Biochemist: The target is a phage protein, or possibly one domain of it: MTAVTAAITKIIVDSTPYIATIVPTLIAYLTYREGKRKNRHDELEDMNDRLRTENDRLRRENERLRKENNHE

The starting design is an 86-residue minibinder: SDEEEEQKKILKKLIKIIKEQAKFIVKVIKKIGGSPKQIRKAKKYANKIADISDEVDDDPNISLEDAAKDYKKALKNLKKLLAVLN

In silico complex, binder last:
Amino acid sequence: MTAVTAAITKIIVDSTPYIATIVPTLIAYLTYREGKRKNRHDELEDMNDRLRTENDRLRRENERLRKENNHE
Amino acid sequence: SDEEEEQKKILKKLIKIIKEQAKFIVKVIKKIGGSPKQIRKAKKYANKIADISDEVDDDPNISLEDAAKDYKKALKNLKKLLAVLN
Repeated sequence: MTAVTAAITKIIVDSTPYIATIVPTLIAYLTYREGKRKNRHDELEDMNDRLRTENDRLRRENERLRKENNHE
Repeated sequence: SDEEEEQKKILKKLIKIIKEQAKFIVKVIKKIGGSPKQIRKAKKYANKIADISDEVDDDPNISLEDAAKDYKKALKNLKKLLAVLN
């Protein structure tokens, strides 16, 4: 069975880089794309947090102005 | 022969790796917003690969030639699954 086993060895050797390198590389690329989308989502959350912080700052300033008016 | 049994073990392991890669690719297609048709196609090819892997694992008397044929079939379905991403 030497000829048969040699032919099958060639099939294994020729296809192993595809399984070992090409497919994992494609998977890693797609995972990177998913991580990039998550980073964009985190940017939107960060923007929302900044807007909330600015809103709270404006509310405190408004209360300070109200106290000034009531002081009188 | 010992060489033939070794090659069968290698083919079974490779088919199993293809199955796990196929499962992961389906998950990725879902996460990147693949259409229902794309997801259905991807699941179809992944299920064919899983069936091939189970058949080979469940047949201890499979011939080397038949295991190699099943390996080629699993590879063909993996290539079709990857094409869904395009």

How does it sit on the target?

Structural biologist: All the structures and outcomes here are computed predictions, not laboratory measurements. Binder helices 1 and 3 lie along a largely hydrophobic, helical stretch of the target, from V4 to E34. Most contacts are nonpolar, with hydrogen bonds from binder Q7, Q21 and Y71.

Biochemist: Binder I25, in helix 1, touches target I27. In helix 3, L75 meets target Y18 and I19, and L82 meets target V23 and L26. How does I25→L/L75→N/L82→E alter the interaction?

Structural biologist: The predicted interaction is diminished, and the mutant has no reliable placement. Putting an amide and a charge against nonpolar surface is a plausible cause, though I25→L could contribute.

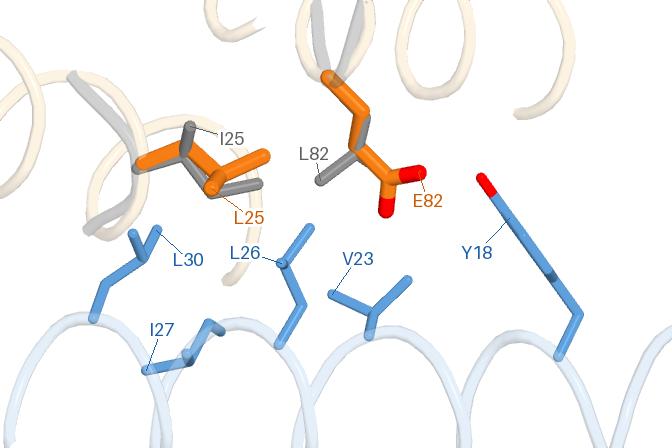
Binder L82→E and I25→L are overlaid on the starting pose, with old side chains gray, new ones orange, and target Y18, V23, L26, I27 and L30 blue. The close-ups each come from a single predicted structure, whose polar contacts are dashed; the discussion ignores those that don't recur across predictions.

Biochemist: In helix 1, I18 rests on target I19, and F24 on target I27. Is I18→F/F24→L predicted to strengthen or weaken binding?

Structural biologist: To weaken it, leaving the binder's position uncertain. A ring at 18 may crowd target I19, but the two substitutions cannot be judged separately.

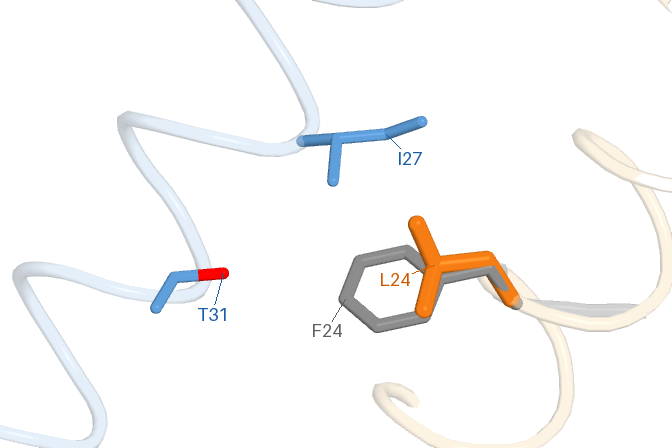
Binder F24→L is overlaid on the starting pose beside target I27 and T31.

Biochemist: Binder Q21 hydrogen-bonds to the target's I19 backbone and touches its V23 and I27. Binder F24 also touches target I27, while A68, in helix 3, meets target I8. What does Q21→Y/F24→Y/A68→I do to the strength of the complex?

Structural biologist: It weakens the modelled complex, and no clear arrangement emerges. All three side chains grow, so crowding is a reasonable guess.

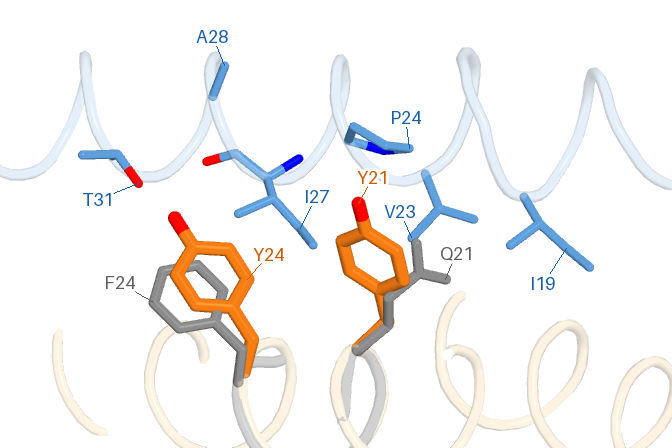
Binder Q21→Y and F24→Y are overlaid on the starting pose near target I19, V23, P24, I27, A28 and T31.

Biochemist: E3, early in helix 1, lies against target T5. How does E3→Y change the interaction?

Structural biologist: It is predicted to diminish it, with no dependable pose. A bulky ring may suit this small polar neighbour less well than flexible glutamate does.

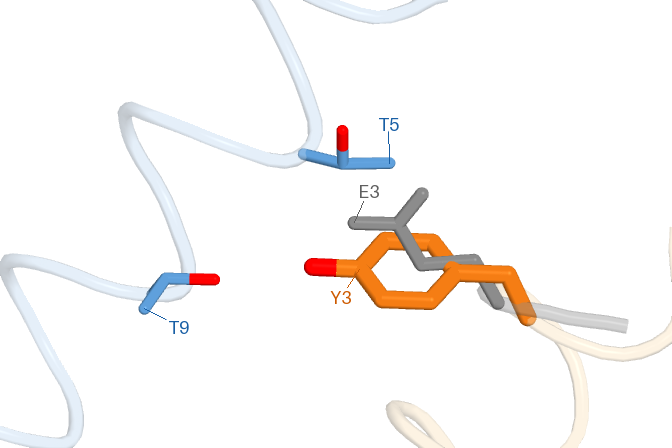
Binder E3→Y is overlaid on the starting pose beside target T5 and T9.

Biochemist: Along helix 3, L64 contacts target I8, L75 target Y18 and I19, and L78 target V23. Should L64→M/L75→F/L78→M strengthen or weaken binding?

Structural biologist: Predicted binding weakens, and the new contacts are unclear. All three remain hydrophobic, which suggests that shape also matters somewhere along this face.

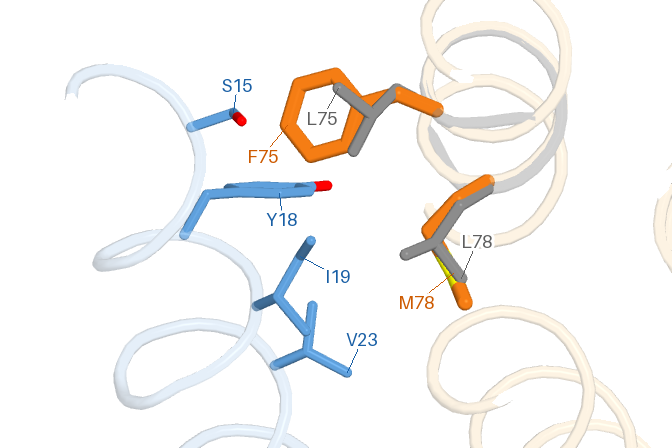
Binder L75→F and L78→M are overlaid on the starting pose near target S15, Y18, I19 and V23.

Biochemist: In helix 1, E4 grazes target T5, L11 sits against target I12, and F24 against target I27. What does E4→S/L11→H/F24→N do to the complex?

Structural biologist: It is expected to weaken it, and the binder cannot be placed with confidence. Binder I10, L11 and L14 cluster around target I12, and a polar histidine might disturb them, though its effect is not isolated.

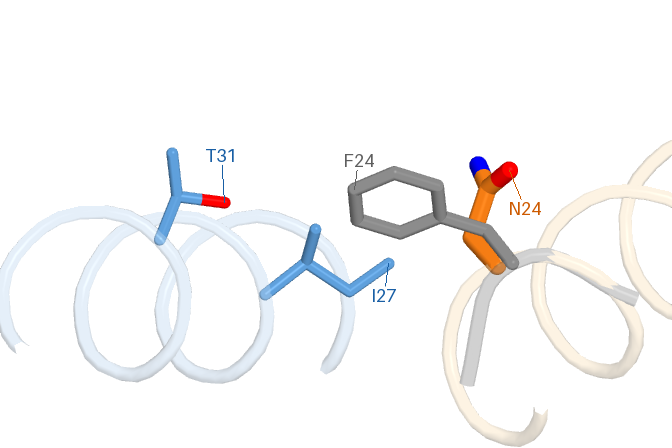
Binder F24→N is overlaid on the starting pose beside target I27 and T31.

Biochemist: V28, further along helix 1, touches target L30. How does V28→L alter the interaction?

Structural biologist: The predicted interaction is enhanced, making this the best design so far and the base for what follows. L28 still meets target L30, and its longer nonpolar side chain probably reaches that partner more comfortably.

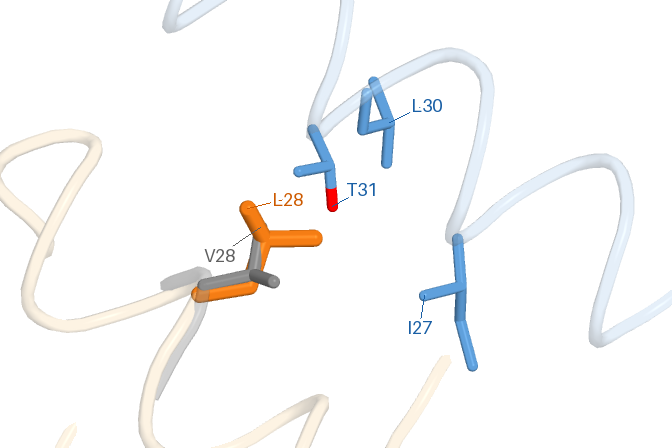
Binder V28→L is shown with target I27, L30 and T31.

Biochemist: In helix 3, L64 leans on target I8, and K79 on target Y18. Is L64→Q/K79→V predicted to strengthen or weaken binding?

Structural biologist: To weaken it relative to the V28→L design, without a trustworthy pose. Glutamine may be too polar for target I8, and valine may be too short to lie along the tyrosine ring as lysine can.

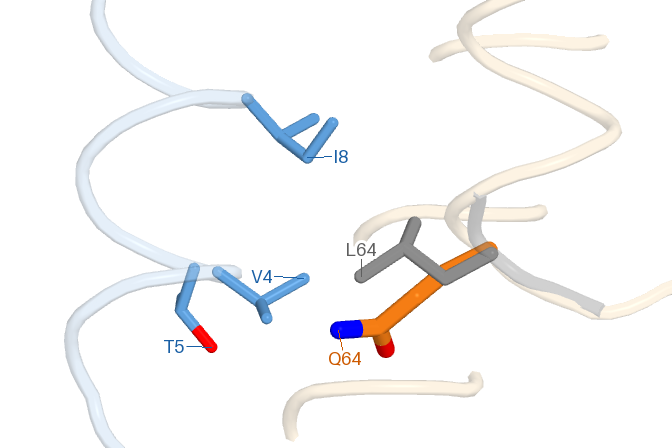
Binder L64→Q is overlaid on the earlier pose near target V4, T5 and I8.

Biochemist: Binder Q21 bonds to the target's I19 backbone and contacts its V23 and I27. What does Q21→E alone do to the strength of the complex?

Structural biologist: Nothing notable in the prediction, so it is not kept. E21 touches target V23, I27 and now P24, but the hydrogen bond is gone, as expected for a carboxylate, which cannot donate one. The gain and loss may cancel.

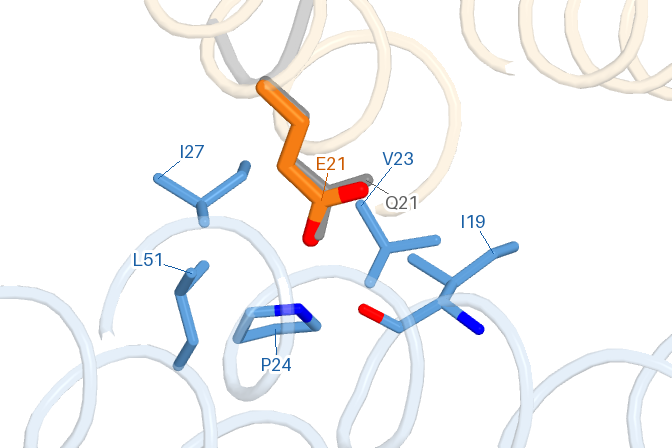
Binder Q21→E is shown with the old binder overlaid on the new pose, near target I19, V23, P24, I27 and L51.

Biochemist: Late in helix 3, K79 contacts target Y18, and L85 just brushes target L30. How does K79→E/L85→N affect the interaction?

Structural biologist: The computed interaction is greatly diminished, and the pose is unresolved. Glutamate reverses the charge and offers the tyrosine less hydrocarbon, while asparagine removes nonpolar surface. Either could matter.

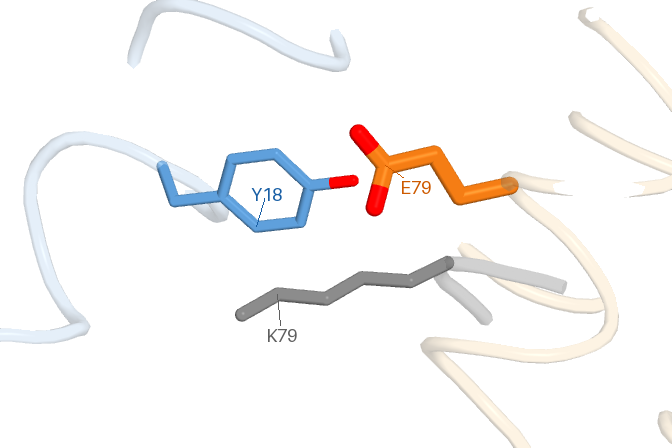
Binder K79→E is overlaid on the earlier pose beside target Y18.

Biochemist: Q7, in helix 1, touches target T5 and I8, and hydrogen-bonds to the target's T5 backbone and T9. Binder L75 meets target Y18 and I19, and binder L78 skims target Y18 and V23. Does Q7→R/L75→I/L78→R strengthen or weaken binding?

Structural biologist: It is predicted to weaken it sharply, with no convincing placement. Long, charged arginines probably suit this mostly nonpolar surface poorly. Each mutant that replaces L75 has also lost ground, though always with other substitutions present.

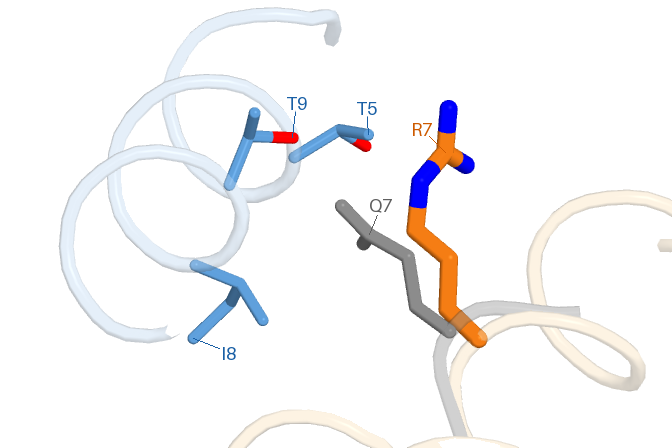
Binder Q7→R is overlaid on the earlier pose near target T5, I8 and T9.

Biochemist: K31, late in helix 1, lightly contacts target E34. In helix 3, L64 meets target I8, while Y71 lies across target I11, S15 and I19, hydrogen-bonding to the serine. What does K31→S/L64→Q/Y71→I do to the complex?

Structural biologist: It greatly weakens the predicted complex, whose geometry becomes uncertain. Isoleucine has neither tyrosine's broad ring nor its hydroxyl, a likely cost, although L64→Q also appears in an earlier setback.

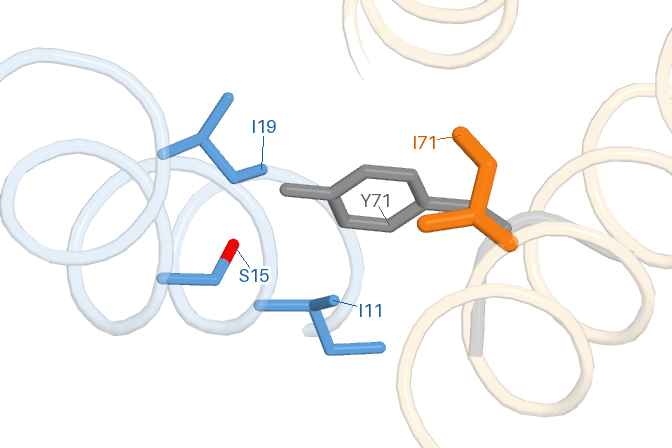
Binder Y71→I is overlaid on the earlier pose beside target I11, S15 and I19.

Biochemist: In helix 1, E6 has no consistent partner, Q7 bonds to target T5 and T9 and touches target I8, and K31 grazes target E34. How does E6→F/Q7→L/K31→R alter the interaction?

Structural biologist: The modelled interaction is enhanced, and all three join V28→L in the best design so far. L7 rests on target T5 without the hydrogen bonds, F6 has no regular contact, and R31 sits near the like charge of target K38. Binder E3 gains a contact with target M1. These contacts do not readily explain the improvement.

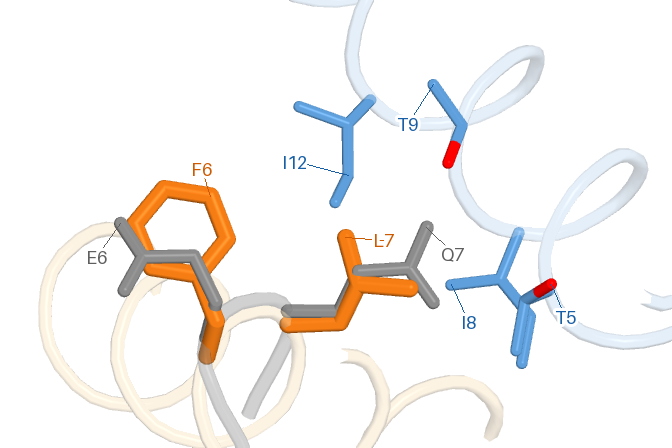
Binder Q7→L and E6→F are shown with target T5, I8, T9 and I12.

Biochemist: In helix 3, A68 touches target I8, K72 target I11, and K79 target Y18. Is A68→L/K72→W/K79→G expected to strengthen or weaken binding?

Structural biologist: Predicted binding is far weaker, with no reliable pose to inspect. Larger residues at 68 and 72 may crowd the target, while glycine removes the side chain beside target Y18 and may loosen the helix.

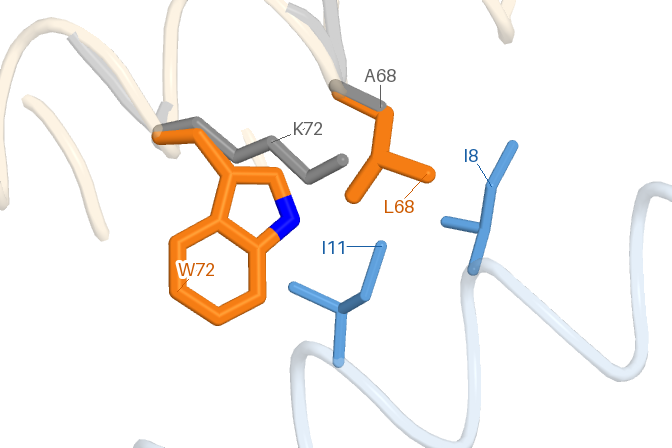
Binder A68→L and K72→W are overlaid on the earlier pose near target I8 and I11.

Biochemist: In helix 1, I17 brushes target I19, while Q21 bonds to that residue's backbone and touches target V23. Binder L82 now only skims target Y18, V23 and L26. What does I17→Q/Q21→E/L82→V do to the complex?

Structural biologist: It strengthens the predicted complex, and all three are carried forward. Q17 contacts target I19, E54, N55 and L58. Binder E21 contacts target I19, V23, P24, I27 and L51, and both hydrogen-bond to target N55. Binder V82 stays peripheral. Binder L7, R31 and L78 also settle against target L65, R40 and Y18, respectively. Reaching a later segment of the target may help. Since Q21→E alone was neutral in an earlier background, the gain probably involves other substitutions.

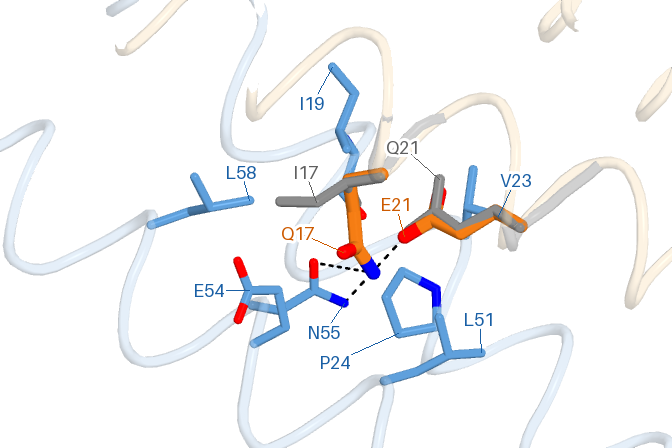
Binder Q21→E and I17→Q are shown with the old binder overlaid on the new pose, near target I19, V23, P24, L51, E54, N55 and L58.

Biochemist: Binder R31 touches target E34 and the like-charged R40. Binder Y71 spans target I11, S15 and I19, with its bond to the serine, and binder K72 meets target I11. How does R31→H/Y71→L/K72→F alter the interaction?

Structural biologist: The predicted interaction is greatly diminished, and the new contacts cannot be trusted. Both mutants lacking Y71 fare much worse, which points to its ring and hydroxyl, although neither isolates it.

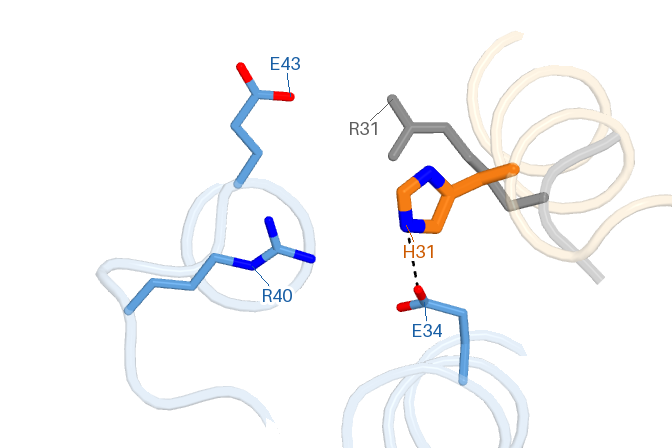
Binder R31→H is shown with target E34, R40 and E43.

Biochemist: D2, at the start of helix 1, makes no lasting contact, while F24 now lies against target I27, L44 and M47. Is D2→N/F24→N predicted to strengthen or weaken binding?

Structural biologist: To strengthen it, so both are kept. N2 still has no steady partner, and N24 retains only target I27. Binder E3 now touches and hydrogen-bonds to target T5, and binder Q17 bonds to the target's I19 backbone. Binder F6 and L7 lose contact with target L65, and binder L14 with target L58.

The binder may sit better along the target's first helical stretch, with the later segment proving dispensable. F24→N was also part of the unfavorable E4→S/L11→H/F24→N mutant, so a group's result need not apply to each member.

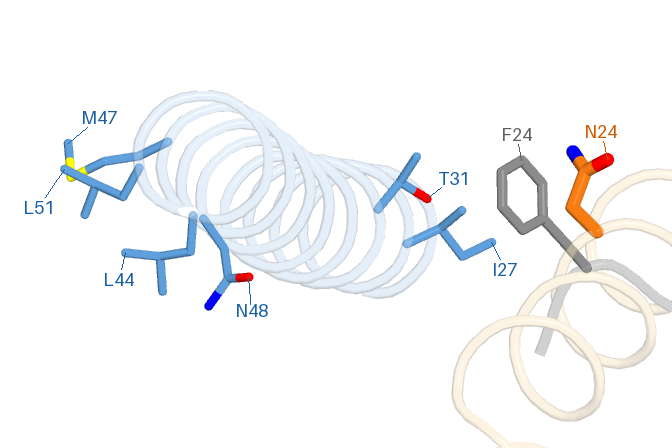
Binder F24→N is shown with target I27, T31, L44, M47, N48 and L51.

Biochemist: Which design is best overall?

Structural biologist: The one carrying D2→N/E6→F/Q7→L/I17→Q/Q21→E/F24→N/V28→L/K31→R/L82→V. It is predicted to be far better than the start, with moderate confidence in its interface.

Its sequence is: SNEEEFLKKILKKLIKQIKEEAKNIVKLIKRIGGSPKQIRKAKKYANKIADISDEVDDDPNISLEDAAKDYKKALKNLKKLVAVLN

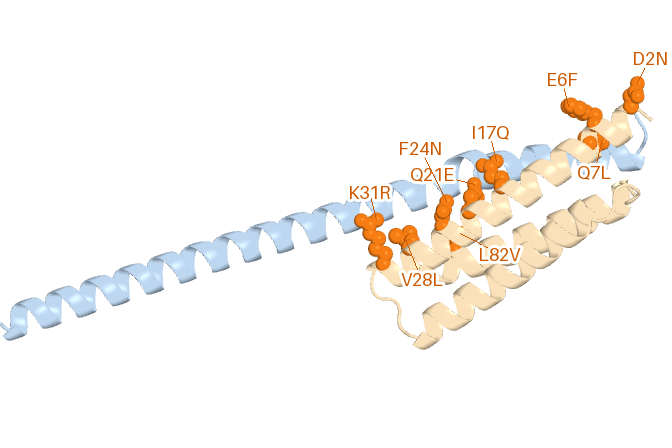
The whole final complex is shown with the target pale blue, the binder pale orange, and side chains that differ from the start as orange spheres.

Biochemist: What does this target want from a binder?

Structural biologist: The predictions favor a long, mostly nonpolar face across two helices. On helix 1, that means aliphatic I10, L11 and L14 around target I12, I18 against target I19, I25 against target I27, and L28 against target L30. Leucine at 28 is the only gain traced to a single substitution. Polar residues fit alongside, with binder E3 and Q17 making hydrogen bonds and E21 and N24 accommodated.

On helix 3, they favor keeping L64 and small A68 at target I8, Y71 with its hydroxyl at target S15, L75 and L78 at target Y18, and the long lysines K72 and K79 along target I11 and Y18.

They disfavor tyrosine at binder position 3 and, judging only from combined substitutions, polar or charged residues at 11, 64, 75 and 78, extra bulk at 18 or 68, and replacing Y71 or K79. Added hydrophobic bulk is not reliably helpful, so the predictions favor matching each side chain to the shape of its site.